Engineer: Which surface of the Rhodovirinae terminase small subunit does this minibinder cover?

Analyst: An exposed strand near the target's N-terminus and the neighbouring helices. All structures and outcomes here are computed, not measured.

Engineer: The target sequence is: MDLYNASLGEEEPETIELTHEQYEEAKAHFADIIAKGEAARRLAENDDFKLLIMQGYFVDEPSRMAELLSSGRLNDKVADDCTESIKAVGKFRNYMKNIVEQSNMAQDELKGLEEARDLAIKEAAGE
The starting binder is: QEEEEESEAKYLRASFYRRAYLRRLDKKRKESGDDGPLIRVPLPPFDEHEVSDEEFREVEEIFA

Here is the predicted structure of the unmutated complex.
Amino acid sequence: MDLYNASLGEEEPETIELTHEQYEEAKAHFADIIAKGEAARRLAENDDFKLLIMQGYFVDEPSRMAELLSSGRLNDKVADDCTESIKAVGKFRNYMKNIVEQSNMAQDELKGLEEARDLAIKEAAGE
Amino acid sequence: QEEEEESEAKYLRASFYRRAYLRRLDKKRKESGDDGPLIRVPLPPFDEHEVSDEEFREVEEIFA
């Protein structure tokens, strides 16, 4: 009987079971996500990326396009193109944020995998 | 403040993808019939938010 299923509580977390081979595959998967987050953080500190992307593409371009749109001088087709270009900036910025976000969560998941492996080793040894 | 709360929803979706990945591994194991030693792994909570205010702000500031 699972001690966590004792009648005193019902808040047991949902679990799955992996083979050792799948455990190593999962570790590699989350390590790759972590490595991409580290790469994104290095890009954010790179001077060329700061100049061209963080300032230029994320800030200067949408500001310029918003000024054009607010002028009221654009025909409908050109205004639609400006709007689509502003949306594209947002999607790219969110793509970069999501890489770091998923990396932060993958670090927590990798810890959880390693703790589960350690428990499995201890349980096998105690038997 | 409200902008910080809207961005918190994005962290909840990240949990969904990690959970789906682990469930695929479990399904593959059941289909293959592997009988090696098994490791019992907790699944990340579905739709539960676990990101601190500090972690949320840090991500927002990287590409601000």

The best design so far serves as the reference. In the first trial, how do R18P, L43M and F63L affect recognition?

Analyst: Predicted recognition is essentially unchanged. Binder P18 still lies against target F30 and M105, and M43 keeps its backbone hydrogen bond to target E14. Near the binder's C-terminus, L63 gives up phenylalanine's hydrophobic site around target F58, M96 and V100. The contacts don't explain why that costs so little.

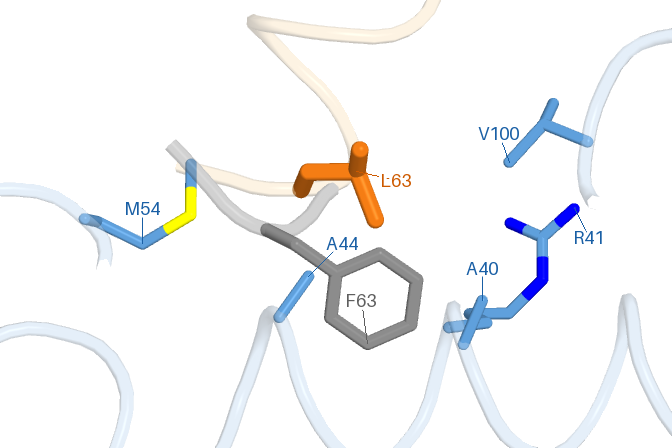
F63L near target A40, R41, A44, M54 and V100, with the old side chain gray, the new one orange and target residues blue. These views use one predicted model apiece and draw its polar contacts as dashes; the text goes by what most predictions agree on, which may be fewer bonds.

Engineer: How would affinity compare with Y11V and R23A?

Analyst: Predicted affinity is comparable. In the binder's first helix, position 11 loses its packing on target M105, and position 23 only grazed target E14 anyway. Neither long side chain seems essential here.

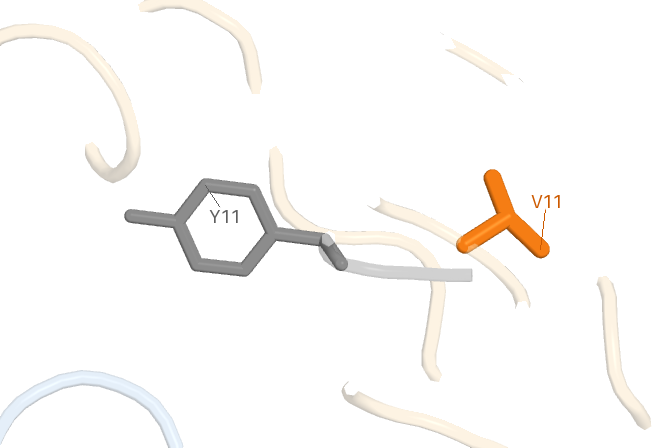
Y11V, with no target residue close enough to be drawn.

Engineer: What happens to binding with R18T, L25N and D26H?

Analyst: It likely falls sharply, and no reliable pose emerges. All three sit on the first helix's binding face. Binder L25 rested on target L18 and A26, which may suit polar asparagine poorly, but the replacements can't be judged separately.

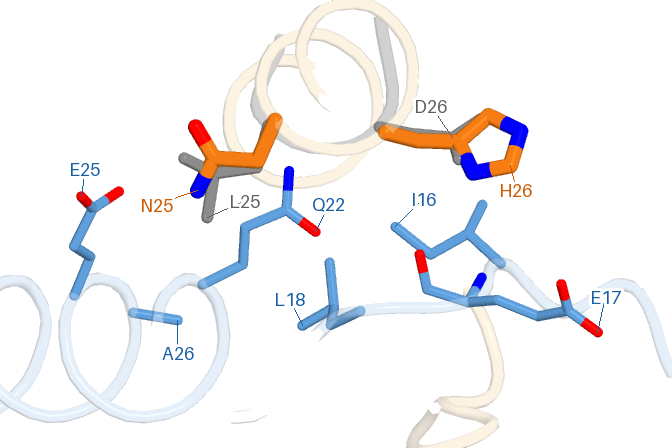
L25N and D26H beside target I16, E17, L18, Q22, E25 and A26.

Engineer: Does the binder attach better after K10R, L22E and R29D?

Analyst: No, it is predicted to attach less well, in a shifted pose. None of these first-helix replacements holds a steady contact. Binder L22 covered target F30, and R29 hydrogen-bonded to the backbone of target E17. Carboxylates plausibly suit neither an aromatic face nor an acidic neighbour.

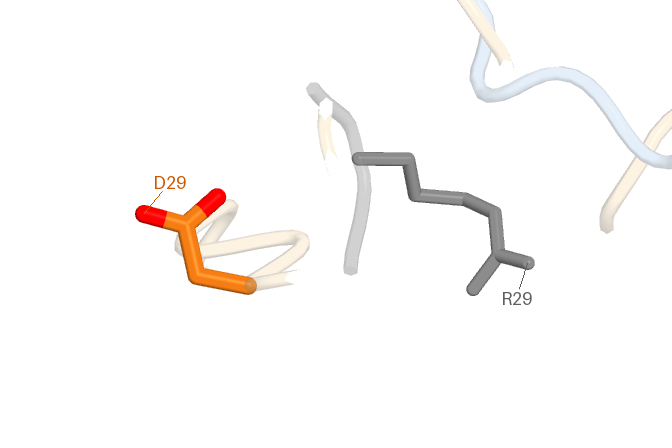
R29D, with no target residue near enough to show.

Engineer: How do R23F and R40W affect recognition?

Analyst: Predicted recognition suffers badly, leaving no dependable pose. R40, on the binder's strand, made a salt bridge with target E12 and a hydrogen bond to T15. Bulky aromatics may fit this polar edge poorly, though either replacement could be responsible.

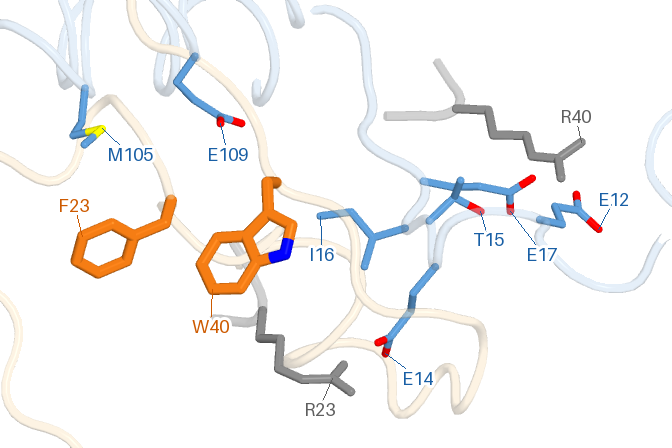
R40W and R23F laid onto the earlier pose, near target E12, E14, T15, I16 and E17.

Engineer: How would affinity compare with R19E and L38F?

Analyst: It is modelled as roughly unchanged. Binder position 19 trades a salt bridge with target E14 for like-charge proximity, while loop residue F38 adds target L18 to its contacts with E17 and T19. The effects may cancel, or both may be small.

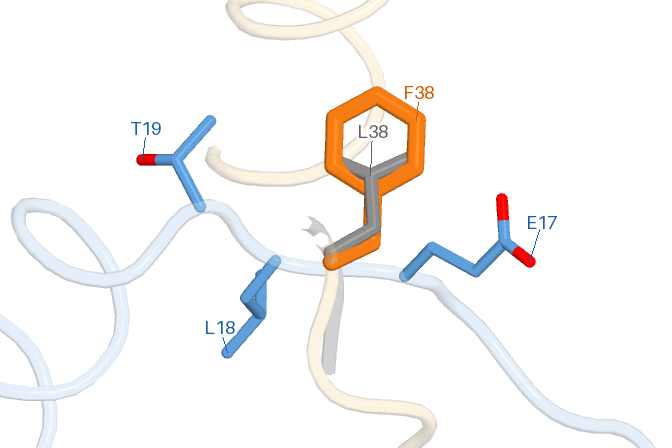
L38F beside target E17, L18 and T19.

Engineer: What happens to binding with R29A and R40H?

Analyst: It likely goes down, and the pose becomes uncertain. Both binder arginines reached the target's strand region, R29 at E17 and R40 at E12 and T15. Alanine cannot make the side-chain hydrogen bond, and histidine is shorter and mostly uncharged.

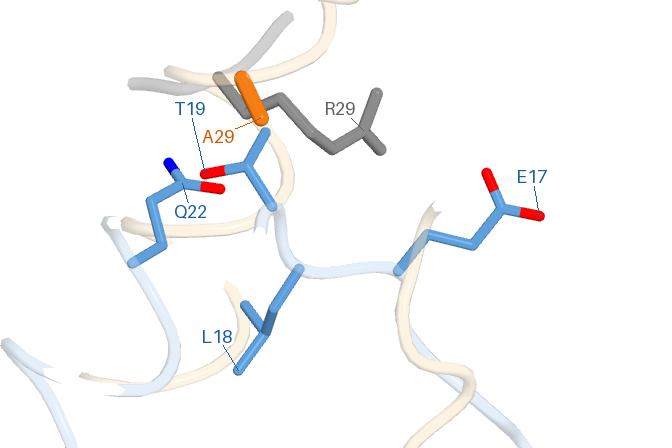
R29A near target E17, L18, T19 and Q22.

Engineer: Does it attach better after Y21F and R40P?

Analyst: Yes, it is predicted to attach better, and both carry into the new reference. Binder F21 stays on target A26 and H29, exchanging F30 for E25, so the hydroxyl seems dispensable. P40 only brushes the target, so arginine's salt bridge isn't required. Proline may stiffen the strand between binder I39 and V41, which bond to the target's backbone, but neither replacement is isolated. Binder S15 and R18 also gain hydrogen bonds to target E109 and Q102, respectively.

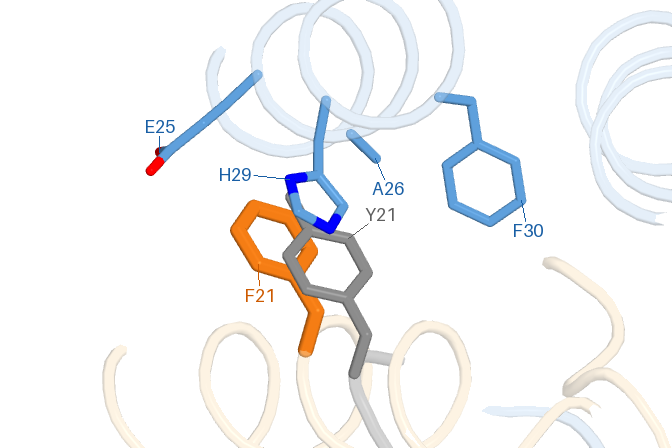
Y21F among target E25, A26, H29 and F30.

Engineer: How do P44K, F46Y and V51Y affect recognition?

Analyst: Predicted recognition suffers. In the binder's long loop, Y51 reaches target E101, but K44 loses proline's packing on target E109, and Y46 makes no lasting contact. The new hydrogen bonds from binder S15 and R18 also disappear, which may outweigh the gain.

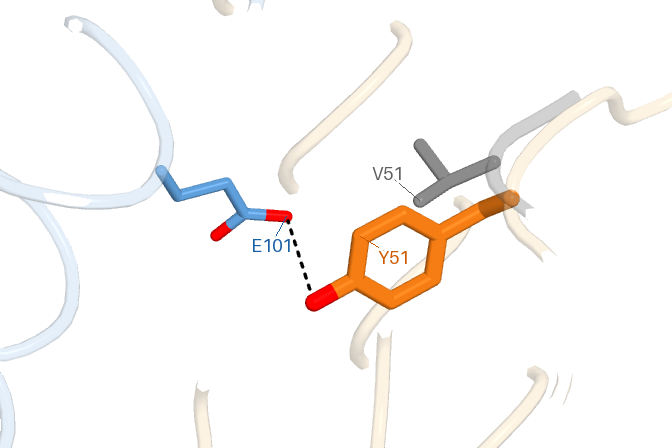
V51Y beside target E101.

Engineer: How would affinity compare with L12R, P40R and E60I?

Analyst: Predicted affinity is far lower, with no credible pose. Binder L12 made a backbone hydrogen bond to target Q102, and E60, in the second helix, formed a salt bridge with target K97 that isoleucine cannot make. The starting design docks with R40, so that reversal alone seems an unlikely explanation.

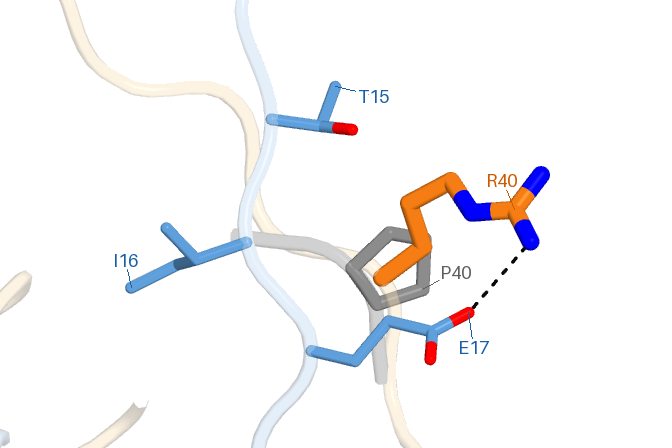
P40R near target T15, I16 and E17.

Engineer: What happens to binding with F21W, L43F and H49N?

Analyst: It likely drops steeply. Binder W21 and F43 keep their predecessors' partners, and loop residue H49 had only fleeting contacts, so local changes explain little. Larger rings might disturb the fit, since binder V41 leaves target I16 and S15 loses its bond to target E109.

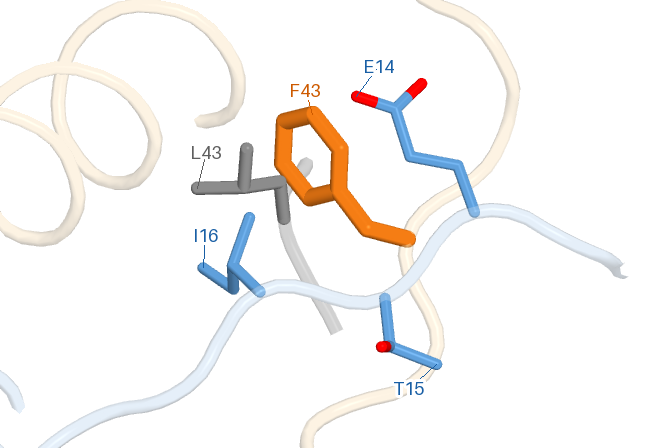
F21W's companion replacement L43F, beside target E14, T15 and I16.

Engineer: Does it attach better after L12K and R18T?

Analyst: No, it is predicted to attach far less well. Binder K12 loses the backbone bond to target Q102. T18 still touches target F30 and E109, but loses arginine's hydrogen bond, salt bridge and packing on target I33 and A106. A small polar residue may suit this partly hydrophobic patch poorly, though a positive charge at 12 has also featured in another steep fall.

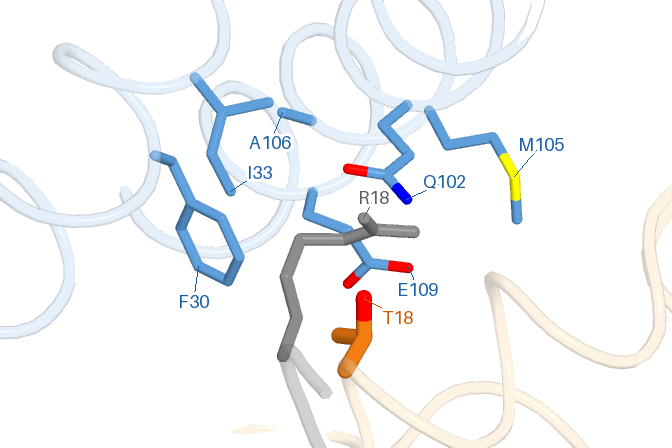
R18T among target F30, I33, Q102, M105, A106 and E109.

Engineer: How do K10M, A14N and V51Y affect recognition?

Analyst: Predicted recognition improves, and all three join the reference. Binder N14 makes a backbone hydrogen bond to target Q102, which alanine only skimmed, while M10 has no steady partner. Unlike valine, Y51 reaches the target, packing on M105 and hydrogen-bonding to E109. Tyrosine suits such a mixed surface, but it also appeared in a losing trial, so context seems to matter.

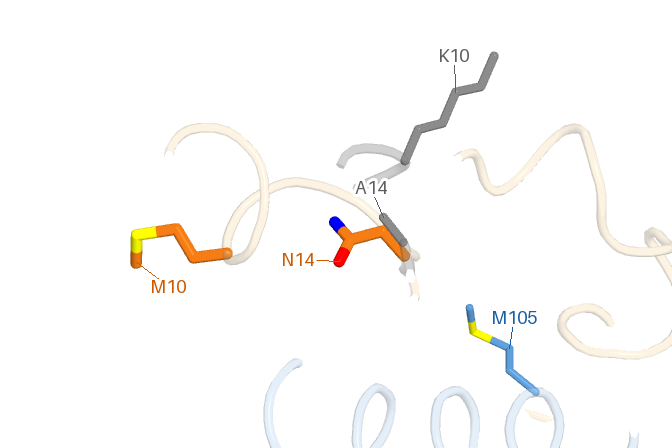
A14N and K10M, with target M105.

Engineer: How would affinity compare with I39G, F56K and F63W?

Analyst: Predicted affinity is much lower, and no trustworthy pose remains. Glycine removes binder I39's packing on target H20, Y23 and R117 and may loosen the strand. Lysine replaces a second-helix ring that lay on target E101 and M105, and tryptophan may overfill binder F63's site. Any could contribute.

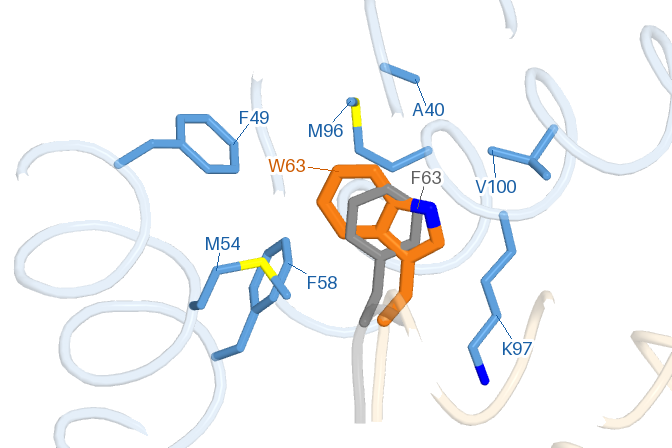
F63W among target A40, F49, M54, F58, M96, K97 and V100.

Engineer: What happens to binding with N14H, L38N and F63I?

Analyst: It likely falls a long way. Binder H14 and N38 both add contacts, but I63 leaves the hydrophobic site, and R18 loses target I33 and Q102. The empty site may matter, although F63L largely vacated it in a neutral trial.

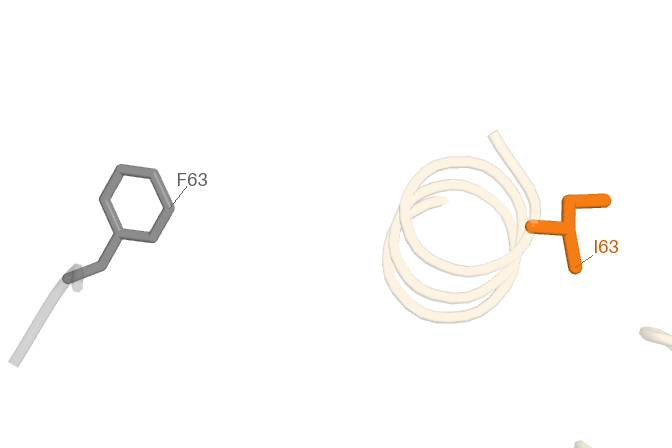
F63I, with no target residue within drawing distance.

Engineer: Does it attach better after P37E and E55K?

Analyst: No, predicted attachment is much weaker. In the loop before the binder's strand, E37 packs on target H20 but lacks proline's rigidity. In the second helix, K55 removes a like-charge approach to target D108, yet loses the backbone bond to target N104. Binder R13 also loses its salt bridge with target E101, so an apparent charge fix is no guarantee.

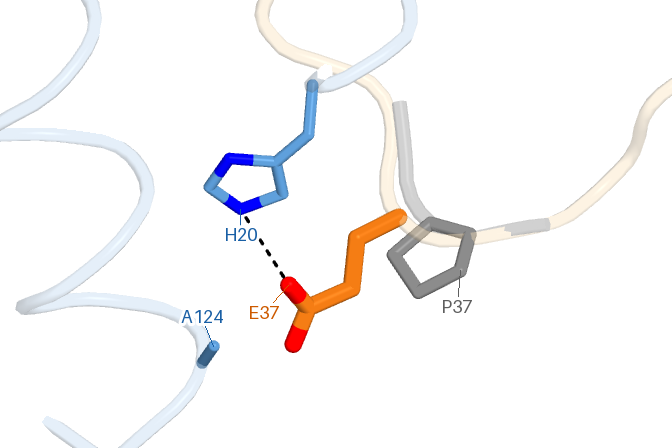
P37E with target H20 and A124.

Engineer: How do Y11I, R18V and P44K affect recognition?

Analyst: Predicted recognition improves, and all three are kept. Binder V18 gives up arginine's polar bonds and packs on target F30, Q102, M105 and A106. Valine resembles threonine in shape but is nonpolar, which suggests this patch rewards hydrophobic packing, as the tolerated proline also hints. Binder I11 and K44 make only glancing contacts, and N14 gains a hydrogen bond to target N98. Credit can't be assigned to one replacement.

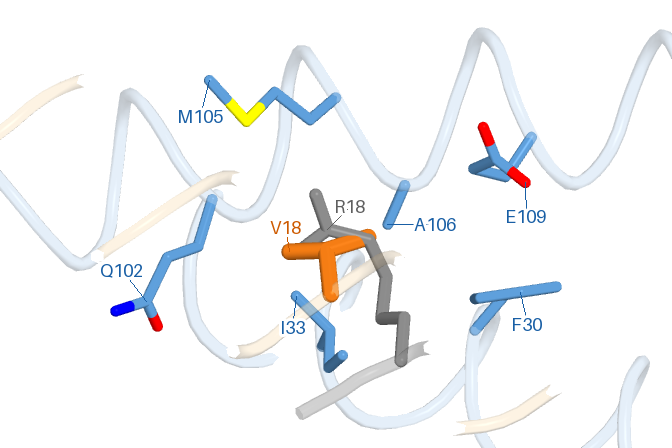
R18V among target F30, I33, Q102, M105, A106 and E109.

Engineer: Which design is best overall?

Analyst: This last one, predicted to bind far better than the start, with a confident interface. It carries K10M, Y11I, A14N, R18V, Y21F, R40P, P44K and V51Y.

Its sequence is: QEEEEESEAMILRNSFYVRAFLRRLDKKRKESGDDGPLIPVPLKPFDEHEYSDEEFREVEEIFA

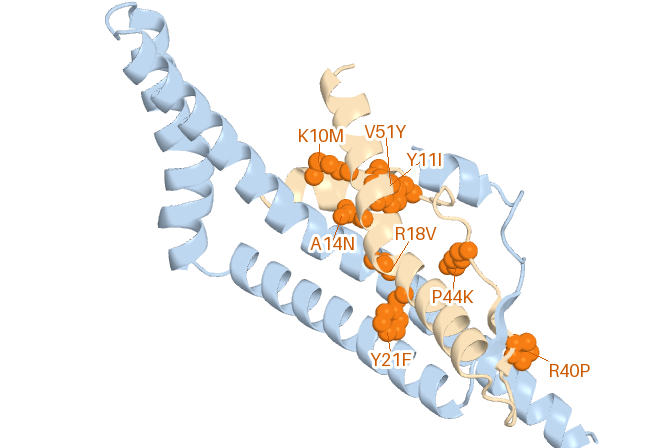
The final complex, target pale blue and binder pale orange, with side chains changed from the start as orange spheres.

Engineer: What does this target want from a binder?

Analyst: The predictions favor a strand that pairs with target E14, I16 and L18 through the backbones of binder L43, V41 and I39, with aliphatic side chains there and proline at 40. They favor nonpolar residues at binder 18, 21, 22 and 25, covering target L18, A26, F30 and M105. Binder F63 fills a separate hydrophobic site, though its necessity is uncertain.

Around these, they favor polar partners: binder N14 for target N98, E101 and Q102, Y51 for target E101, R29 for the backbone of target E17, and E60 for target K97.

They disfavor threonine at binder 18, positive charge at 12, polar residues at 22 and 25, tryptophan at 21, 40 or 63, and losing R29, P37 or I39. Every trial combines replacements, so each of these preferences is an inference.